Client: The target is a bacterial DUF1844 domain-containing protein: MEAPEKASQEEPREKKTAASAGLPEISFSAFVISLSTQALMHLGEIANPLSGKVETDIPVAKQLIDIIGVLREKTRGNLDSGEEKLMDDVLFDLRMRYVEAVKKK

The starting minibinder is: SRKDNALSALDKMISKLESMMKTATPDKRPKLQSMLDDAKSLKSAVEDVDPDDDEALYNYENLVLFIWSKIVHFEANN

A model of the two together, with the target as the first chain:
């Protein structure tokens, strides 16, 4: 019953080190901004920085907008005024853009 | 390649942030500097990745998108 102790003495887990290297500060607002920007990307409003191309995907954009809507409901009563303004502005803007993107078909 | 695409994206982000820094008012420079530091640190990490390590590349691609999102938002609101 001694085999498990032998193999891992010399190798620290790089996962924790890699996760901390160059990572930006995380806040609720930064998280919402990330989702919002990805929704804009899939609405065709901005290019994907990894490919350099506009890669429209309306179903994925809708899913991201719906996720932000779920977050708005789950956080009700628990946001500061800046966070509330961000959520309301982002959802209104994205939903308007989604309607316009669907109408262009 | 995925590694080359991530490095290219990071180079463009760094150039964009450096350009924005040249015209930034003093109150905006700390946030721009933070994003610039993050992009440079991530670039260093991506430079060391095995190009066949799909899990590491996937994680780094998500971090690229996260920093990019902050840049896009900053530019739209400043």
């Amino acid at each position: 019953m001694e085999a498990p102790e032998k193999a891992s003495q010399e190798e620290p887990r790089e996962k924790k080190t890699a996760a901390s290297a160059g990572l930006p500060e995380i806040s609720f607002s930064a998280f919402v901004i990330s989702l919002s920007t990805q929704a804009l990307m899939h609405l065709g409003e901005i290019a994907n920085p990894l490919s350099g191309k506009v890669e429209t995907d309306i179903p994925v954009a809708k899913q991201l907008i719906d996720i932000i809507g779920v977050l708005r409901e789950k956080t009700r009563g628990n946001l500061d005024s800046g966070e509330e303004k961000l959520m309301d502005d982002v959802l209104f803007d994205l939903r308007m853009r989604y309607v316009e993107a669907v109408k262009k078909k | 390649s995925r590694k080359d695409n991530a490095l290219s994206a990071l180079d463009k982000m760094i150039s964009k942030l450096e350009s924005m820094m040249k015209t930034a008012t003093p109150d905006k420079r700390p946030k721009l500097q933070s994003m610039l530091d993050d992009a440079k640190s991530l670039k260093s990490a991506v430079e060391d990745v095995d190009p066949d390590d799909d899990e590491a590349l996937y994680n780094y691609e998500n971090l690229v998108l996260f920093i990019w999102s902050k840049i896009v938002h900053f530019e739209a609101n400043n």

Consultant: All structures and mutation effects here are inferred from computational predictions rather than measured.

Client: How does binding shift, if at all, with S to N at position 69 and H to L at position 73?

Consultant: Predicted binding shifts sharply downward. The binder's S69 sits against target I33, S34 and T37, and its H73 also meets I33. With both of these helix 3 residues replaced, the binder cannot be placed reliably, so there are no new contacts to interpret. The start remains the incumbent.

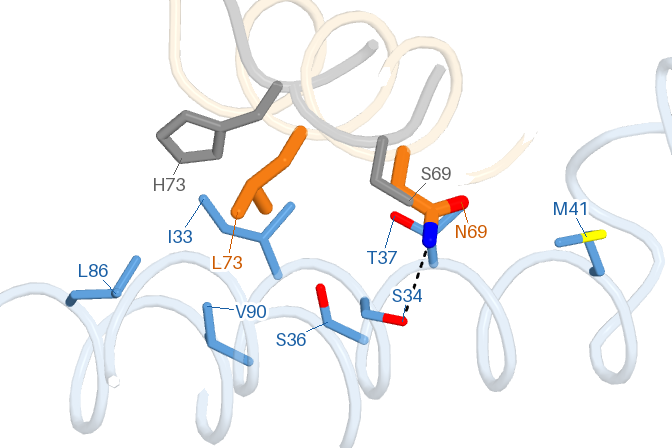
S to N at position 69 and H to L at position 73, with old side chains gray, new ones orange and target residues, including I33, S34 and T37, blue. Dashes in these pictures mark polar contacts in a single prediction; a bond that most other predictions lack is treated as absent in the text.

Client: Is binding preserved, improved or reduced following D to T at position 38 and L to V at position 65?

Consultant: Reduced, in the prediction. Binder position 38 touches target P24 either way. At 65, leucine reaches target M41, P49 and L50, while valine meets Q38 and L50. The shorter side chain may cover this hydrophobic patch less well, though either mutation could be responsible.

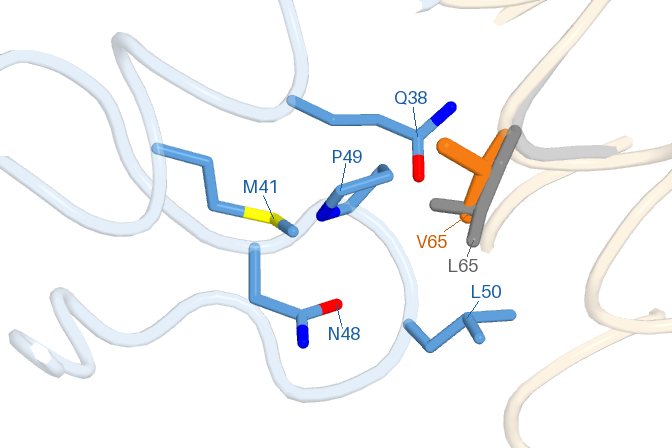
L to V at position 65, near target Q38, M41, P49 and L50.

Client: Does the design with A to L at position 9 outperform the incumbent?

Consultant: No, it is predicted to underperform. On helix 1, leucine keeps alanine's contact with target L50 and adds P49. Other contacts appear too, but binder V64 loses L50. The extra bulk may disturb how the binder sits against that target loop.

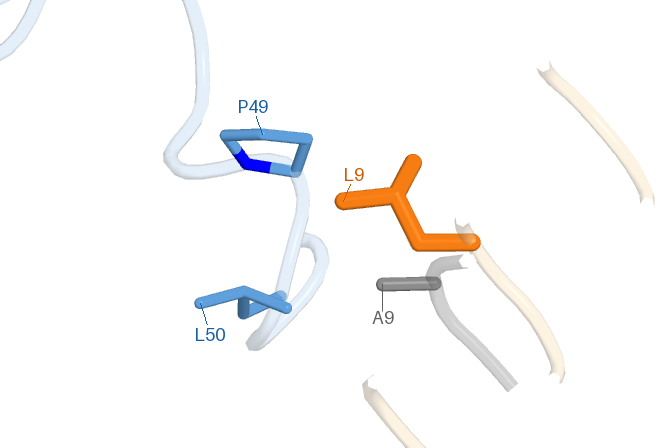
A to L at position 9, beside target P49 and L50.

Client: Is binding better after L to Q at position 65, or not?

Consultant: It is predicted to be far worse. Glutamine still meets target P49 and L50 but loses M41, and the binder shifts position. A polar amide probably suits these nonpolar neighbours poorly.

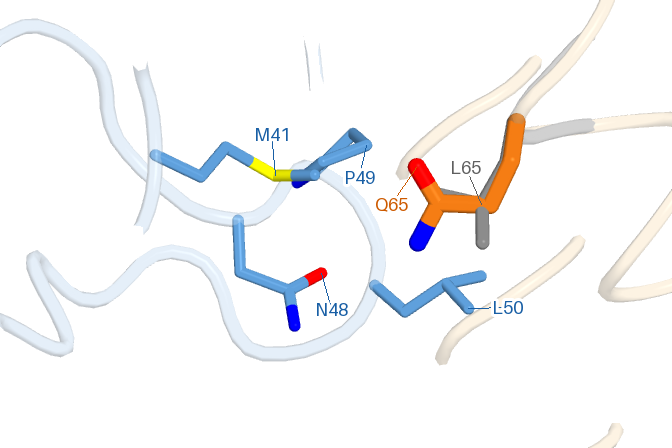
L to Q at position 65, near target M41, P49 and L50, with the old binder overlaid on the new pose.

Client: Were the binder to carry W to A at position 68 and S to G at position 69, how would it fare?

Consultant: Likely worse than the incumbent. Alanine only grazes target P49, where tryptophan rests, and glycine retains just a trace of serine's packing against target I33 and T37. New contacts from binder A9 and S41 apparently cannot make up for the lost surface.

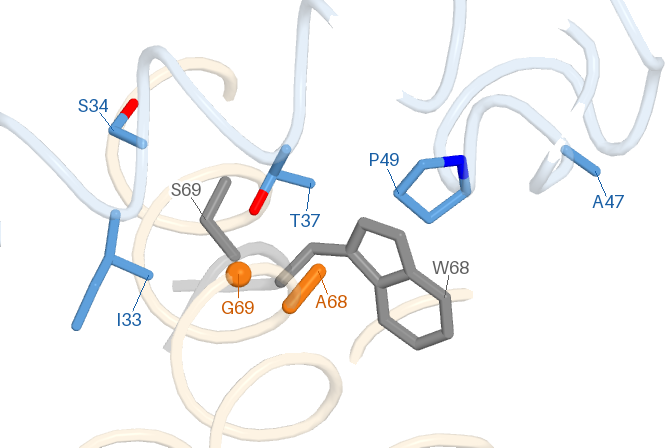
W to A at position 68 and S to G at position 69, near target I33, T37 and P49.

Client: Which way does binding move, if at all, with A to K at position 45 and F to I at position 66?

Consultant: Upward, by prediction, making this the incumbent. On helix 2, lysine reaches target L23, where alanine has no lasting contact. Isoleucine keeps target I26 but gives up phenylalanine's contacts with P24, A30 and S34. Binder S41 gains a hydrogen bond to the target's G22 backbone, and binder I67 meets P24. A closer fit along this loop may explain the gain, but neither mutation can be credited alone.

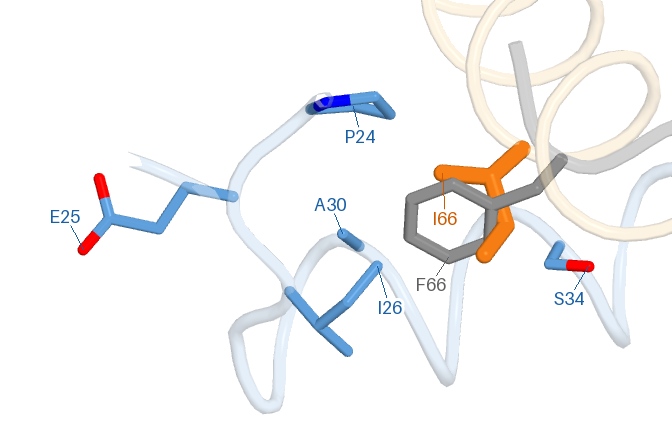
F to I at position 66, near target P24, I26, A30 and S34.

Client: Do I to R at position 67 and W to D at position 68 preserve, improve or reduce binding?

Consultant: They greatly reduce predicted binding. The original residues lie against target P24 and P49, respectively, and the variant has no dependable bound arrangement. Charged groups are plausibly poor partners for those proline rings.

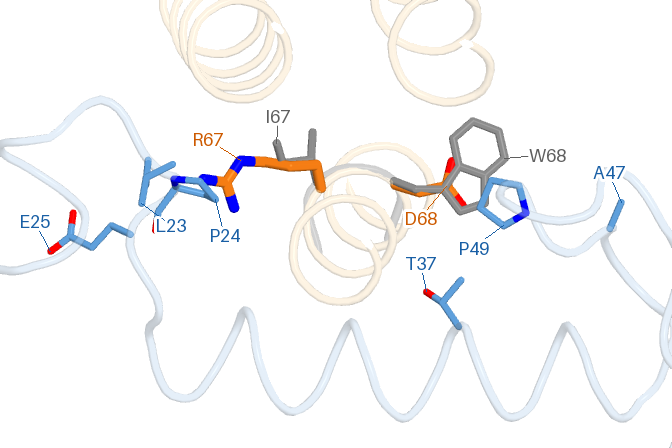
I to R at position 67 and W to D at position 68, overlaid on the earlier pose near target P24 and P49.

Client: Does K to F at position 45, with H to I at position 73, beat the incumbent?

Consultant: No, it is expected to fall short. The two positions still touch target L23 and I33, respectively, while binder S41 stops packing against target G22. These small contact changes do not clearly explain the decline.

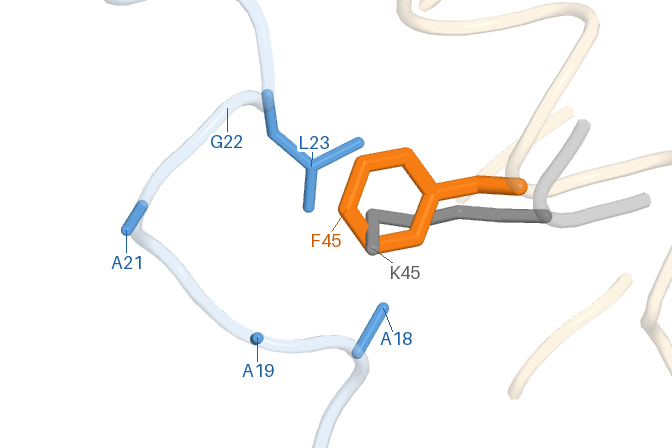
K to F at position 45, near target A21, G22 and L23.

Client: Is binding any better after A to S at position 9?

Consultant: No, the prediction is worse. Alanine rests against target P49, whereas serine hydrogen-bonds to its backbone. That bond may not repay the cost of taking a hydroxyl out of water.

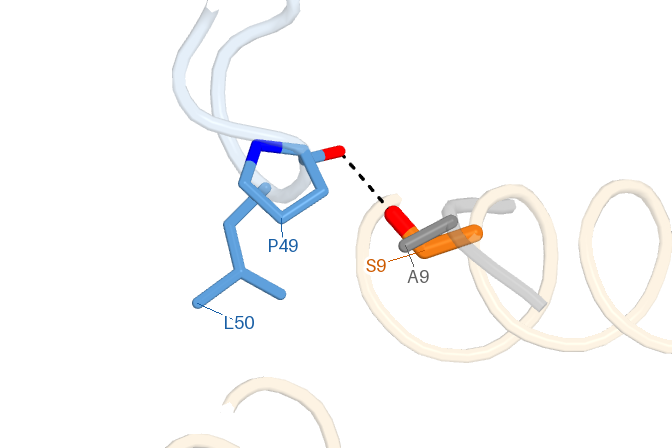
A to S at position 9, beside target P49 and L50.

Client: How would the binder fare with L to M at position 63 and K to Y at position 70?

Consultant: Likely worse than the incumbent. Methionine keeps target L23 but loses P24. Tyrosine trades lysine's hydrogen bond to the target's E25 backbone for packing against I26 and A30. The binder moves, and its S41 and K45 lose packing on target G22 and L23, suggesting a poorer fit along that loop.

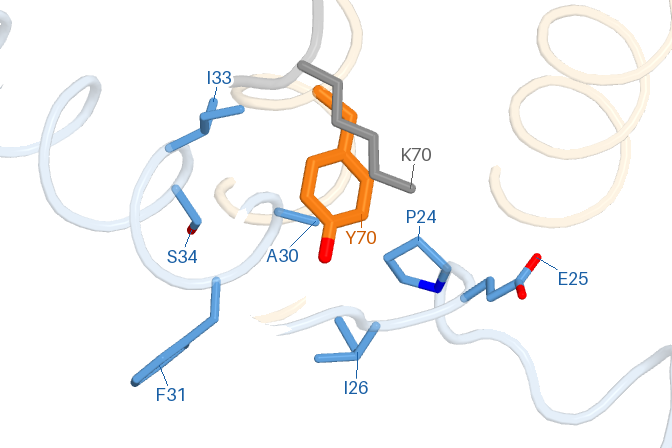
K to Y at position 70, near target E25, I26 and A30.

Client: How does binding shift with K to F at position 70 and V to Q at position 72?

Consultant: Steeply downward, as modelled. Phenylalanine meets target A30 and I33 in place of the E25 hydrogen bond. Glutamine holds neither of valine's contacts, target T37 and I46, and several binder contacts with target G22 through P24 disappear. Losing a compact nonpolar group at 72 may contribute.

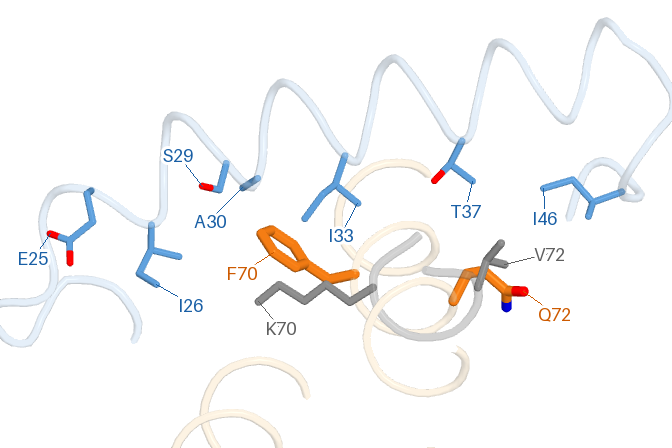
K to F at position 70 and V to Q at position 72, near target A30, I33, T37 and I46.

Client: Is binding preserved, improved or reduced after D to R at position 38 and I to N at position 66?

Consultant: Greatly reduced, in the prediction. Position 38 lets go of target P24 and position 66 of target I26, and neither finds a stable partner. Binder S41 and K45 also lose their hold on that loop, which seems to outweigh extra packing by binder W68.

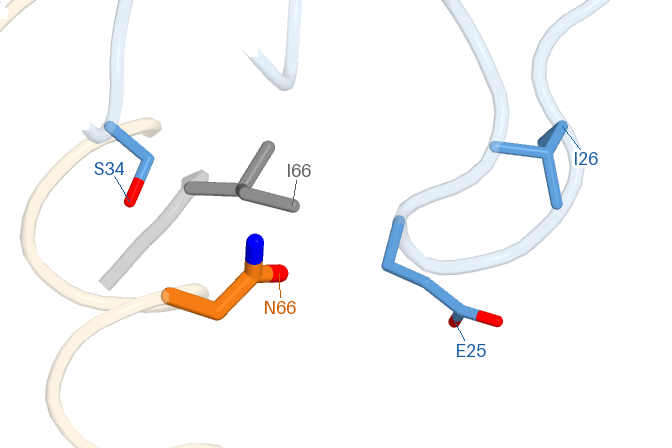
I to N at position 66, near target E25, I26 and S34.

Client: Does the design with L to Y at position 42 outperform the incumbent?

Consultant: No, it is predicted to underperform badly. On helix 2, leucine only brushes target L23. Tyrosine reaches target P24, but binder D38 loses that same proline and binder S41 loses target G22. The larger ring may crowd out its neighbours.

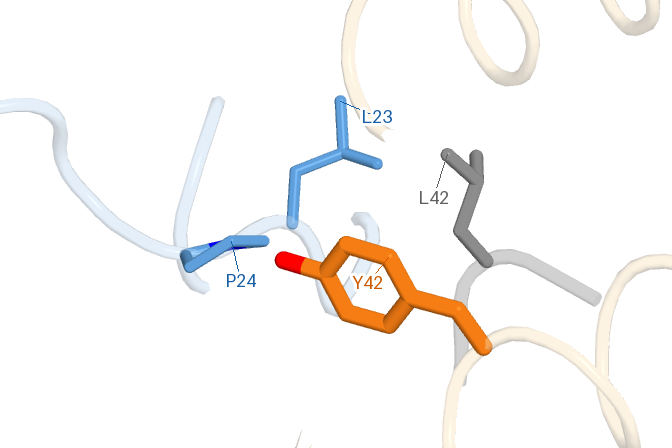
L to Y at position 42, beside target L23 and P24.

Client: Is binding better after W to F at position 68, or not?

Consultant: Better, yes, by prediction, and this becomes the incumbent. Phenylalanine keeps tryptophan's contact with target P49 and adds T37 and I46. The smaller ring seems to fit more readily between the target's helix and the adjoining loop.

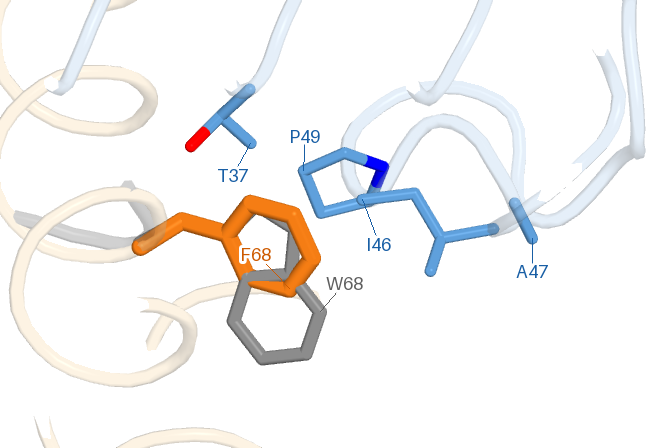
W to F at position 68, near target T37, I46 and P49.

Client: Were the binder to carry K to V at position 45 and I to F at position 66, how would it fare?

Consultant: Likely worse than the incumbent. Valine loses target L23 and only skims S20 and A21. Phenylalanine adds target A30 and S34 to I26, yet binder S69 loses a hydrogen bond to target T37. Those losses may outweigh the broader packing.

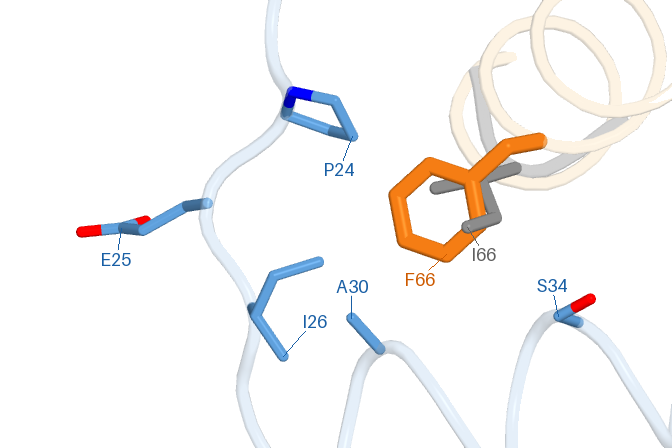
I to F at position 66, near target I26, A30 and S34.

Client: Does binding shift with L to E at position 63 and L to F at position 65?

Consultant: Predicted binding shifts upward, and both mutations join the incumbent. Glutamate keeps target P24 but not L23. At 65, leucine's contacts with target P49 and L50 give way to phenylalanine's with S34, T37, Q38, M41 and P49. The binder repositions, and its D38, K45 and I66 lose their packing. Broader coverage of the target helix may compensate, though the two mutations' effects cannot be separated.

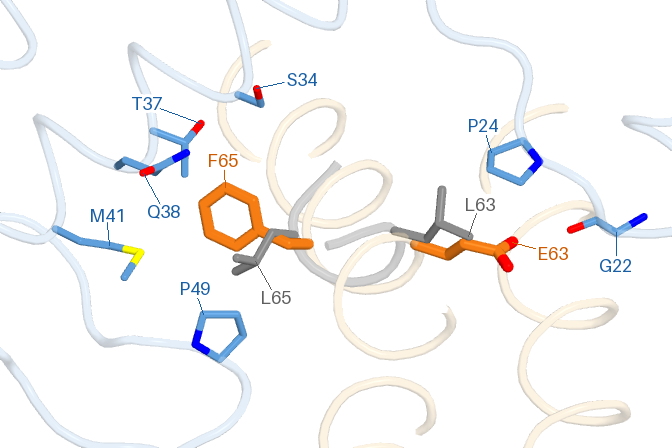
L to E at position 63 and L to F at position 65, near target P24, T37, Q38 and M41.

Client: Does H to L at position 73 outdo the incumbent?

Consultant: No, it is predicted to do far worse. Both side chains touch target I33, so the contacts leave this unexplained. Histidine's flat shape or polarity may matter, since both earlier designs that replace it also decline.

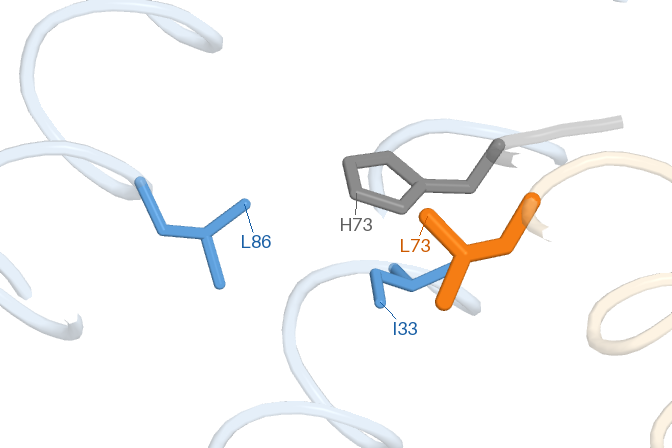
H to L at position 73, near target I33 and L86.

Client: Is binding better with A to K at both positions 6 and 9?

Consultant: No, it is computed to be much worse. Both alanines lightly touch target L50, and binder A9 also brushes target P49. With the lysines, no reliable placement emerges. Long, charged side chains may be hard to fit beside this nonpolar loop.

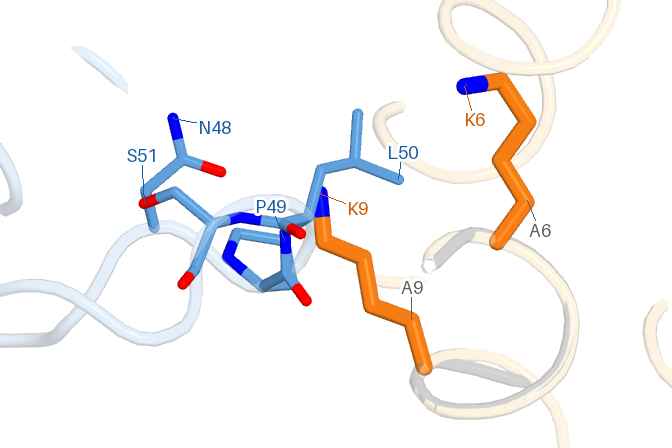
A to K at positions 6 and 9, overlaid on the earlier pose near target P49 and L50.

Client: Which design is best overall?

Consultant: The one carrying K45, E63, F65, I66 and F68. It has a confidently modelled interface and is predicted to bind far better than the start: SRKDNALSALDKMISKLESMMKTATPDKRPKLQSMLDDAKSLKSKVEDVDPDDDEALYNYENEVFIIFSKIVHFEANN

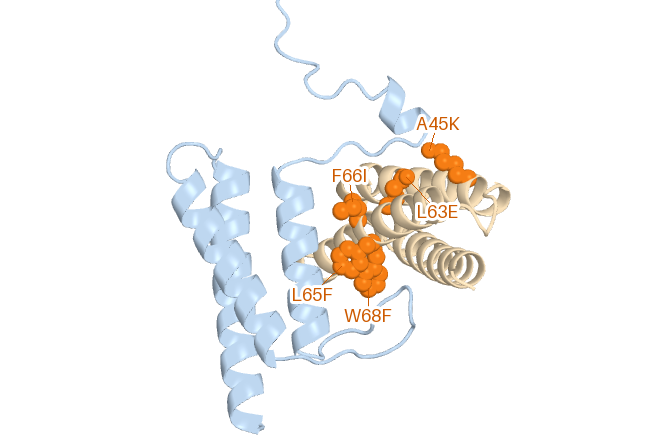
The final complex, with the target pale blue, the binder pale orange and side chains that differ from the start as orange spheres.

Client: What does this target want from a binder?

Consultant: The predictions favor an interface carried by binder helix 3, with phenylalanines at 65 and 68 covering the patch around target T37, M41, I46 and P49. They favor keeping the binder's small S69 to hydrogen-bond with target T37, nonpolar V72 against target I46, and H73 against target I33. Binder E61 and V64 rest on target L50. Near the target loop from G22 to I26, they favor binder K45, E63 and I66, though each is supported only as part of a pair.

They disfavor bulkier or more polar replacements for alanine at binder position 9, tyrosine at 42, glutamine at 65 and leucine at 73. Paired mutations also caution against charges at 67 and 68, amides at 66 or 72, and aromatics at 70. A new contact is best judged alongside whatever its neighbours lose.